# Substitutions in a nanobody against a bacterial YdhG-like domain-containing protein

Target, a YdhG-like domain-containing protein: MNNKTGIQPIDEYIAAFPEEVQEKLISIYRLIAGDVPEATVKISYGMPTFVLNGNLVHFAAFKNHIGFYPAPSGIQAFQEELAGYKTSKGAIQFPLDKPVPYELISKITAFRVAENVKNN

Starting nanobody, numbered sequentially along the chain: QWQLVESGGGLVQAGGSLRLSCTASGFTGIILRIGWYRQTAGNEREWVAFIILDGFILYADSVKGRFTISRDNAKNTVYLQMNSLKPEDTAVYYCAAYLFGRFENIHWGQGTPVTVSS

Predicted starting complex, target first:
Amino acid sequence: MNNKTGIQPIDEYIAAFPEEVQEKLISIYRLIAGDVPEATVKISYGMPTFVLNGNLVHFAAFKNHIGFYPAPSGIQAFQEELAGYKTSKGAIQFPLDKPVPYELISKITAFRVAENVKNN
Amino acid sequence: QWQLVESGGGLVQAGGSLRLSCTASGFTGIILRIGWYRQTAGNEREWVAFIILDGFILYADSVKGRFTISRDNAKNTVYLQMNSLKPEDTAVYYCAAYLFGRFENIHWGQGTPVTVSS
């Protein structure tokens, strides 16, 4: 498995975590980058951040979960699908001891893409 | 118009193998991601495996080490090699493609049934 994005700040961020967490972070990165090839990526607020006509989504690893930050609108639009996860106004927690819900991440990201494209 | 055509499903005993194929026909654009989903009766489709344009592959934890996805770009075909099959792998398997062109461009195949008997 390729454990690097090729983007130095992102790879440096990911390298700070245990190998199992690195695999999840790389997979999330590659999913979103593949789904939204026109987006750019940087570190913002200490987190990997995809940008397309403004900030699109952020993600980060924590002790016991992955945080996914699709803005409040992304959370409001998917409340039913998110019922099994801890959420706040702008963040979703994906427990590290459970599979990452890649399909849900893809759906929420697509919603955010549509918002960012429409607002420009 | 264009379509995804699955083949290779069937009945197999536990521990056996099947190879699914998915061929894209009539398509002239770019497929950003193509993969396999499966669905049991009364449940939502669940993701199984996908491959993205640059060749990165991701598997669901439940199939990792047993299933292998591969692509033949010359034939516009994606394969799912399913080894060490278990009864819980019984489902309708769908090929799905996520298309370049933004938003809601997921195309689904008709599905190919796989039954794994104990």

All structures and outcomes here were computed rather than measured, and real binding may differ.

## Candidate 1: I57→T/F103→R

Compared with the starting nanobody, I57→T/F103→R was predicted to enhance affinity. In CDR3, F103 had only grazed target A110 and A114, whereas arginine formed a salt bridge with target E38 and a hydrogen bond to the backbone of target D35. A long, positive side chain plausibly suited this acidic patch. Position 57 in CDR2 made no lasting contact either way, though neither substitution was tested alone. The candidate became the incumbent, the design to build on.

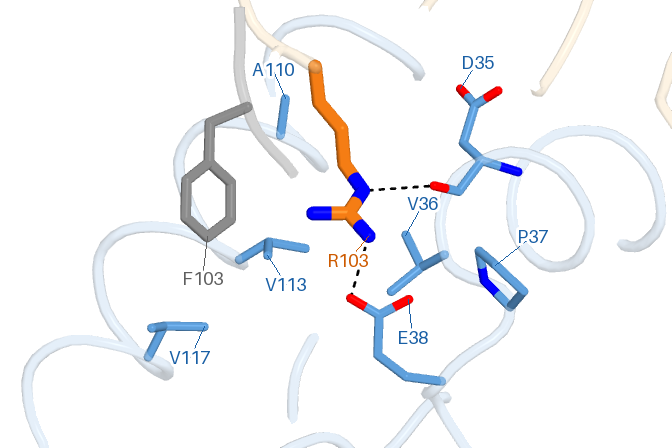
F103→R near target D35, E38 and A110, with the old side chain gray, the new one orange and target residues blue. Throughout, dashed lines are the polar contacts of just the one model drawn; the discussion ignores those that don't recur across predictions.

## Candidate 2: R33→Y/L58→Q

With R33→Y/L58→Q, predicted binding fell sharply. In CDR1, R33 had formed a salt bridge with target D35, hydrogen-bonded to target S106 and rested against target L31. In CDR2, L58 had lain against target S27 and L31. The candidate could not be placed reliably on the target, perhaps because it lacked the charge, the nonpolar contact or both. The incumbent stayed.

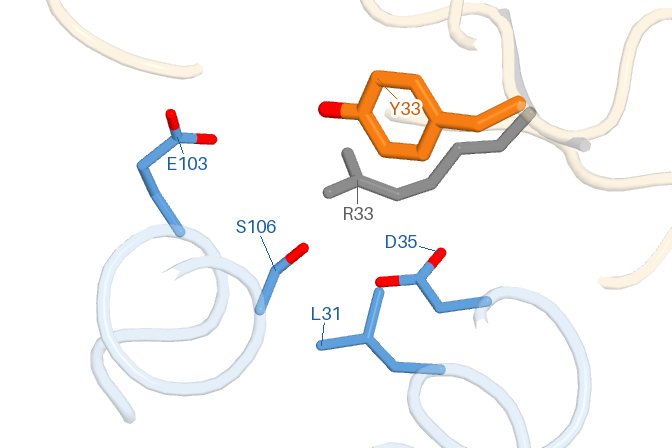
R33→Y overlaid on the incumbent's pose, with target L31, D35, E103 and S106.

## Candidate 3: Y98→R

The computed binding outlook for Y98→R was strongly negative. Y98 in CDR3 had only brushed target S106, yet replacing it left no dependable binding arrangement. So light a contact did not explain the loss. Arginine was disfavored in this particular sequence, and the incumbent kept its tyrosine.

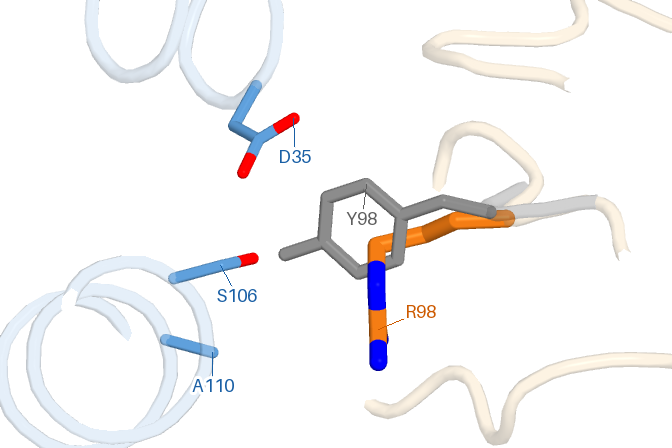
Y98→R overlaid on the incumbent's pose, with target D35, S106 and A110.

## Candidate 4: L32→F

Relative to the incumbent, L32→F was predicted to reduce affinity greatly. L32 in CDR1 had nestled against target D35 and P37, where a helix gives way to a loop. With phenylalanine, the nanobody's placement became uncertain. Both side chains are hydrophobic, so the larger, more rigid ring was probably the wrong shape for this spot. Leucine was retained.

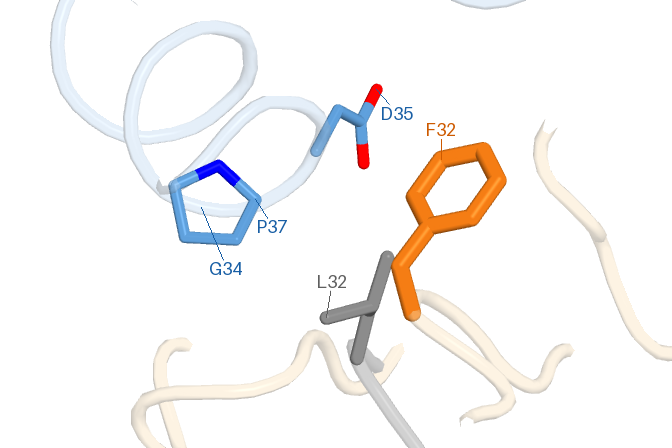
L32→F beside target G34, D35 and P37.

## Candidate 5: I52→E/F56→Q

Modelled binding dropped steeply with I52→E/F56→Q, both in CDR2. I52 had lightly touched target R30 and G34, while F56 had leaned on target S27 and R30. No convincing complex emerged, and the pair was discarded. Glutamate may have been repelled by nearby target D35, or glutamine may have been a poor replacement for the ring's broad surface.

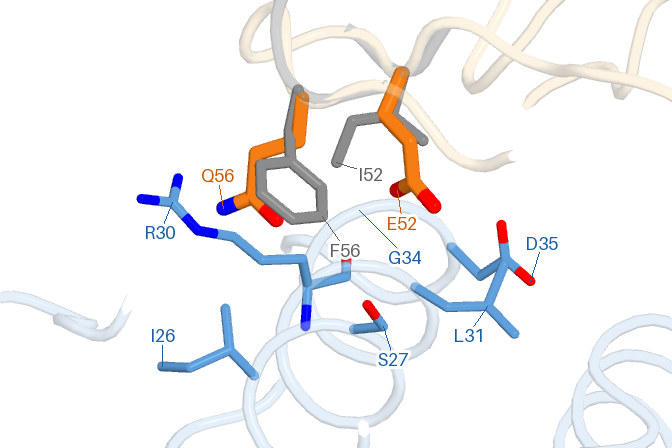
I52→E/F56→Q overlaid on the incumbent's pose, with target S27, R30, G34 and D35.

## Candidate 6: L32→Y/I106→Q

For L32→Y/I106→Q, the predicted effect on binding was negative. Y32 kept leucine's contacts with target D35 and P37 and added a hydrogen bond to target E38, while CDR3 position 106 still skimmed target E103.

However, the nanobody shifted. Its F50 and L58 gained contact with target Y102, and its Y98 with target A110. Meanwhile, its R33 left target L31, its F100 left target P37, and its R103 lost the hydrogen bond to the target D35 backbone. These losses may have outweighed the gains, and the incumbent stood.

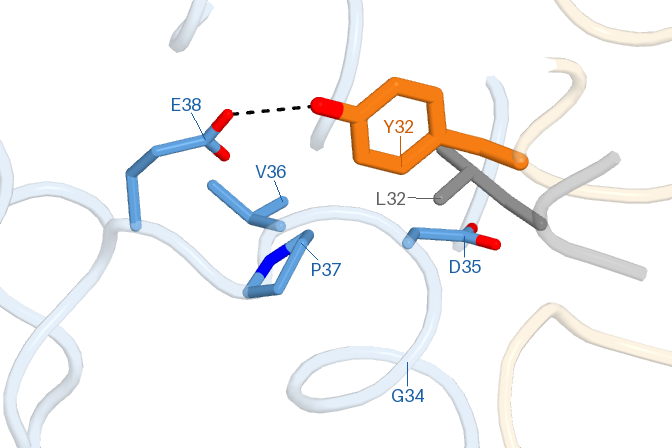
L32→Y beside target D35, P37 and E38.

## Candidate 7: L32→F/R103→T

L32→F/R103→T was expected to leave affinity far below the incumbent's. Nanobody L32 had touched target D35 and P37, and nanobody R103 had engaged target D35 and E38. Short, neutral threonine could not supply a salt bridge, and the candidate had no reliable placement. Because L32→F had already done as much alone, the cost of R103→T remained unknown. Neither was kept.

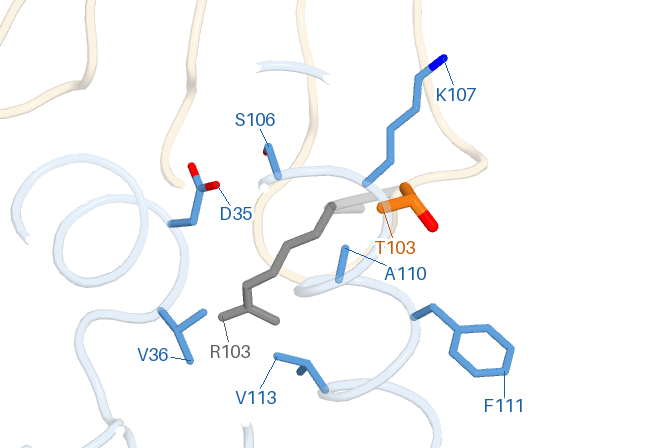
R103→T with target D35, S106, A110 and V113.

## Candidate 8: L32→F/G101→S

With L32→F/G101→S, computed binding went down markedly. G101 in CDR3 had made no persistent contact, whereas nanobody L32 had sat against target D35 and P37. The complex was again uncertain, so serine evidently did not compensate for phenylalanine. The incumbent was unchanged.

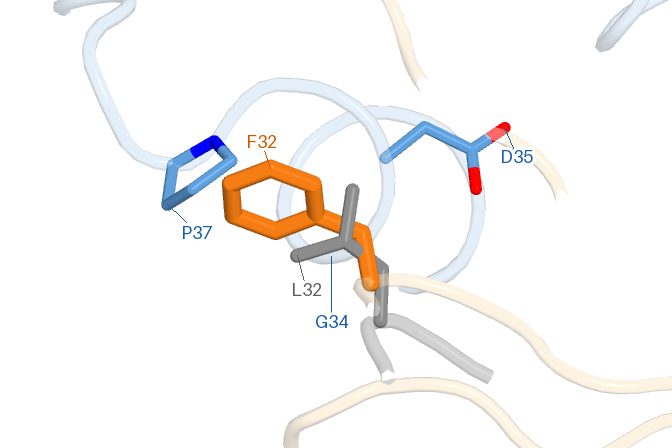
L32→F in this candidate, with target G34, D35 and P37.

## Candidate 9: I106→D

The modelled binding outlook for I106→D was positive. I106 in CDR3 had made only glancing contact with target E103, and aspartate had no steady partner, so the contacts did not explain the gain. A charged side chain may simply have suited the edge of the interface better than a hydrophobic one. D106 joined T57 and R103 in the new incumbent.

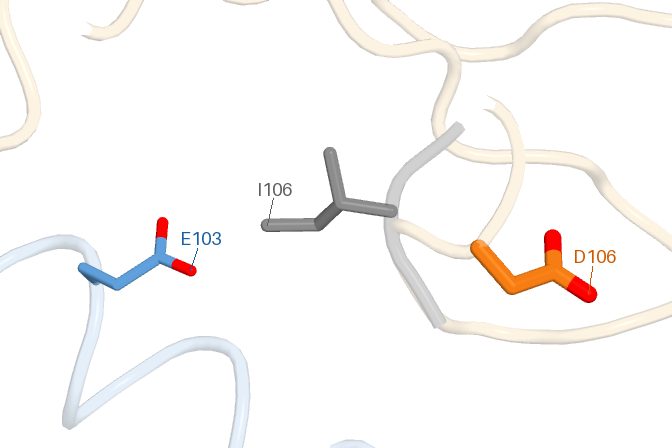
I106→D with target E103.

## Candidate 10: F50→K/R103→E

Against the new incumbent, F50→K/R103→E was predicted to weaken affinity severely. F50 in CDR2 had rested on target L31, and lysine brought a charge to that nonpolar contact. R103→E reversed the charge that had paired with target E38. Either mismatch could have accounted for the lack of a credible complex, and both substitutions were dropped.

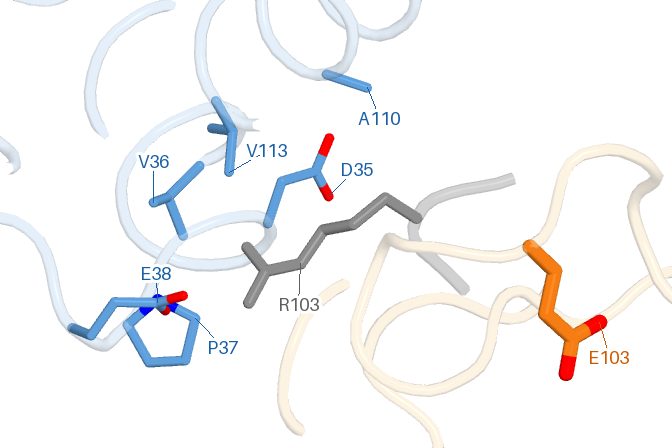
R103→E overlaid on the incumbent's pose, with target D35, E38 and V113.

## Candidate 11: D54→G/Y98→R

Predicted binding declined sharply with D54→G/Y98→R. D54 in CDR2 had formed a salt bridge with target R30, which glycine could not preserve, and the incumbent's Y98 had lain against target D35. No trustworthy arrangement was found. Since Y98→R had been damaging by itself, the result did not isolate the salt bridge's value. The incumbent remained.

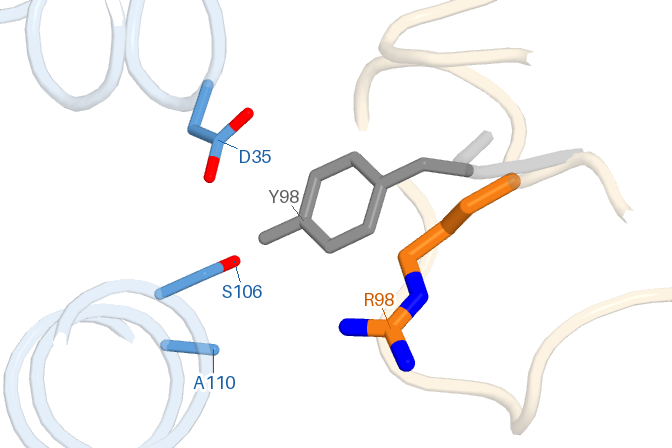
Y98→R overlaid on the incumbent's pose, near target D35, S106 and A110.

## Candidate 12: I52→Y/Y98→R

For I52→Y/Y98→R, the computed binding outlook was strongly positive. Nanobody I52 had scarcely reached target R30, L31 and G34. Tyrosine lay against target L31, G34 and D35 and hydrogen-bonded to that aspartate. Nanobody R98 replaced simple packing against target D35 with a salt bridge and added a hydrogen bond to target S106. Elsewhere, nanobody F50 gained contact with target E103, and nanobody L32 lost contact with target D35.

Y98→R had fared badly in candidates carrying I52, which suggested that Y52 helped seat the arginine, though I52→Y was never tested alone. A substitution's value can depend on its neighbors. Both entered the incumbent.

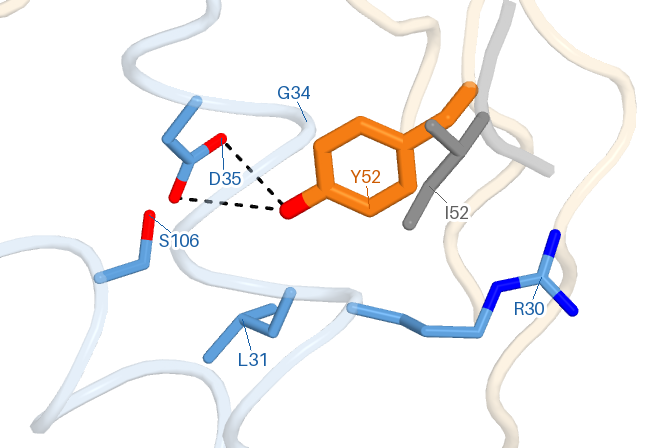
I52→Y with target R30, L31, G34 and D35.

## Candidate 13: R33→Y/F56→M

Compared with that incumbent, R33→Y/F56→M was predicted to reduce affinity greatly. Nanobody R33 had bonded to target D35 and S106, and nanobody F56 had covered target S27 and R30. The candidate lacked a dependable placement and was set aside. This repeated setback with R33→Y suggested that the charge mattered, although a CDR2 substitution accompanied it each time.

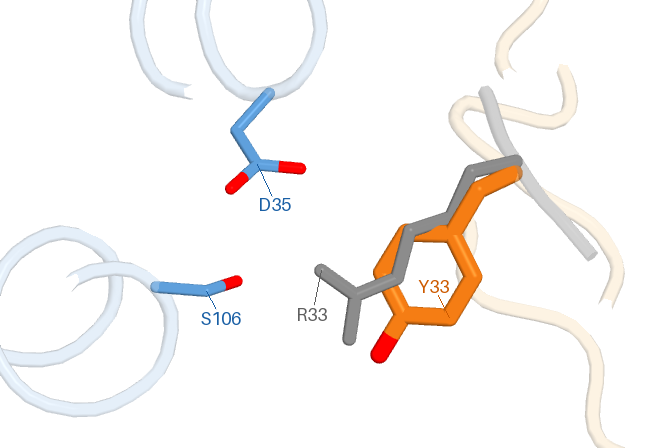
R33→Y overlaid on the incumbent's pose, with target D35 and S106.

## Candidate 14: L32→Y/G101→S

Expected binding went down with L32→Y/G101→S. Nanobody L32 had pressed against target P37, but tyrosine merely brushed target G34. Nanobody position 101 had no steady contact before or after. The lost packing was the likelier cause, consistent with the other aromatic substitutions at position 32. The incumbent held.

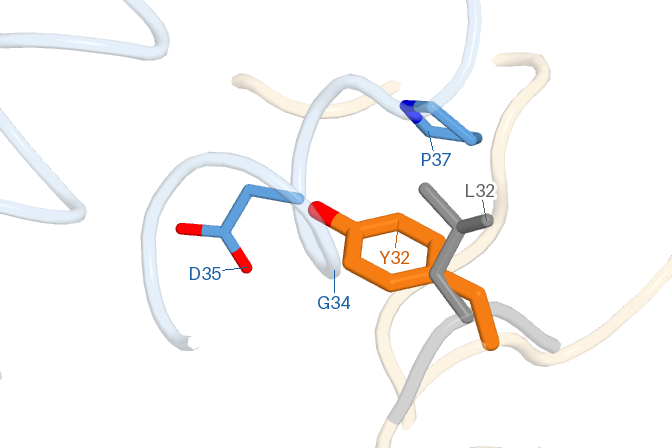
L32→Y beside target G34, D35 and P37.

## Candidate 15: R98→E

The predicted effect of R98→E on binding was strongly negative. Nanobody R98 had supplied a salt bridge to target D35 and a hydrogen bond to target S106. With glutamate, no reliable complex formed in the model, probably because attraction to the aspartate had turned into repulsion. Arginine stayed.

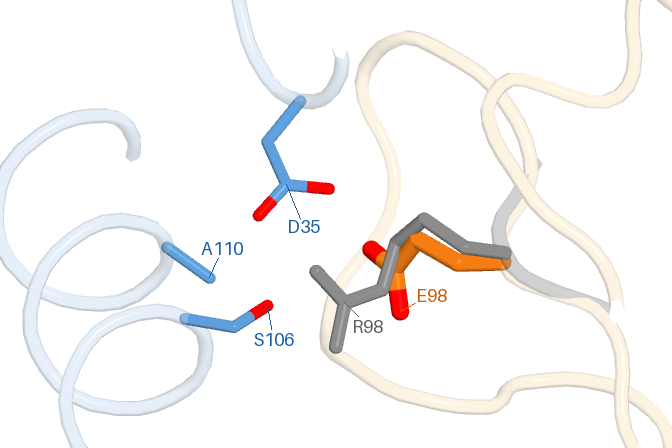
R98→E overlaid on the incumbent's pose, with target D35, S106 and A110.

## Candidate 16: F56→Y/R103→K

F56→Y/R103→K was predicted to give much lower affinity than the incumbent. Nanobody F56 had rested on target S27 and R30, while nanobody R103 had engaged the target's D35 backbone, E38 and V113. Although both substitutions were conservative, the placement became uncertain. Lysine keeps the charge but lacks arginine's flat hydrogen-bonding group, and tyrosine adds a hydroxyl that needs room. Either could have mattered, and neither substitution was adopted.

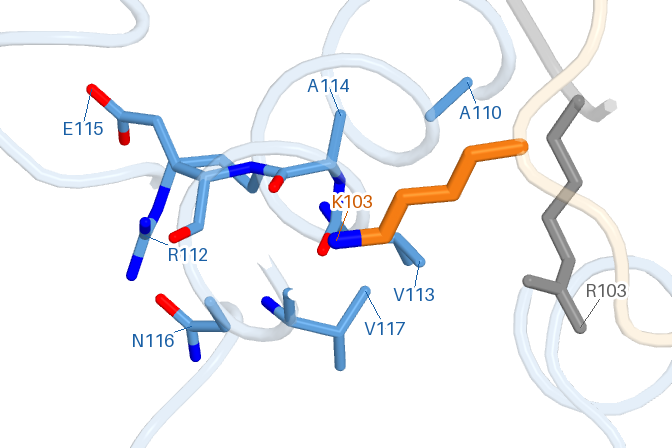
R103→K overlaid on the incumbent's pose, with target A110, V113, A114 and V117.

## The resulting design: I52→Y/I57→T/Y98→R/F103→R/I106→D

Candidate 12 was the best overall, with predicted binding far better than that of the starting nanobody.

Its sequence: QWQLVESGGGLVQAGGSLRLSCTASGFTGIILRIGWYRQTAGNEREWVAFIYLDGFTLYADSVKGRFTISRDNAKNTVYLQMNSLKPEDTAVYYCAARLFGRRENDHWGQGTPVTVSS

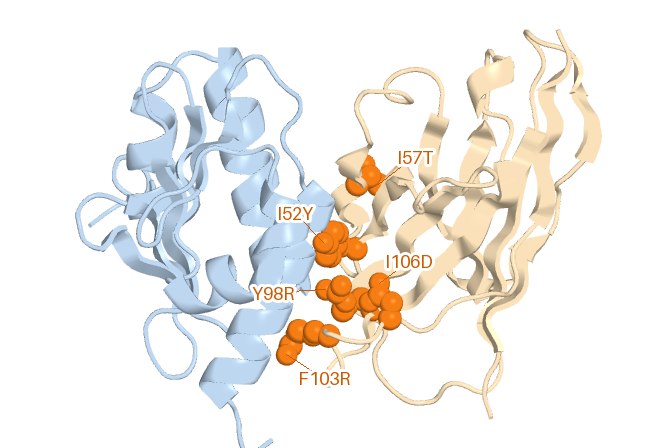
The whole complex, with the target pale blue, the nanobody pale orange and side chains that differ from the start as orange spheres.

## What this target wants from a binder

The predictions favored positive charge and hydrogen-bond donors around target D35, E38 and S106, supplied by arginines at nanobody positions 33, 98 and 103. R98 was favored only alongside nanobody Y52, whose ring lay along the target helix from L31 to D35.

Around this center, the preferred nanobody kept leucine at 32 against target P37, aspartate at 54 opposite target R30, and hydrophobic F50, F56 and L58 along the helix bearing target S27 and L31. Its framework Y37 and W47 met the target patch at Y102 and E103, and its peripheral position 106 did better with aspartate than isoleucine.

The predictions argued most clearly against aromatic rings at nanobody position 32 and negative charge at 98. Replacing nanobody R33, F50, D54, F56, L58 or R103 also looked risky, although that evidence came only from paired substitutions.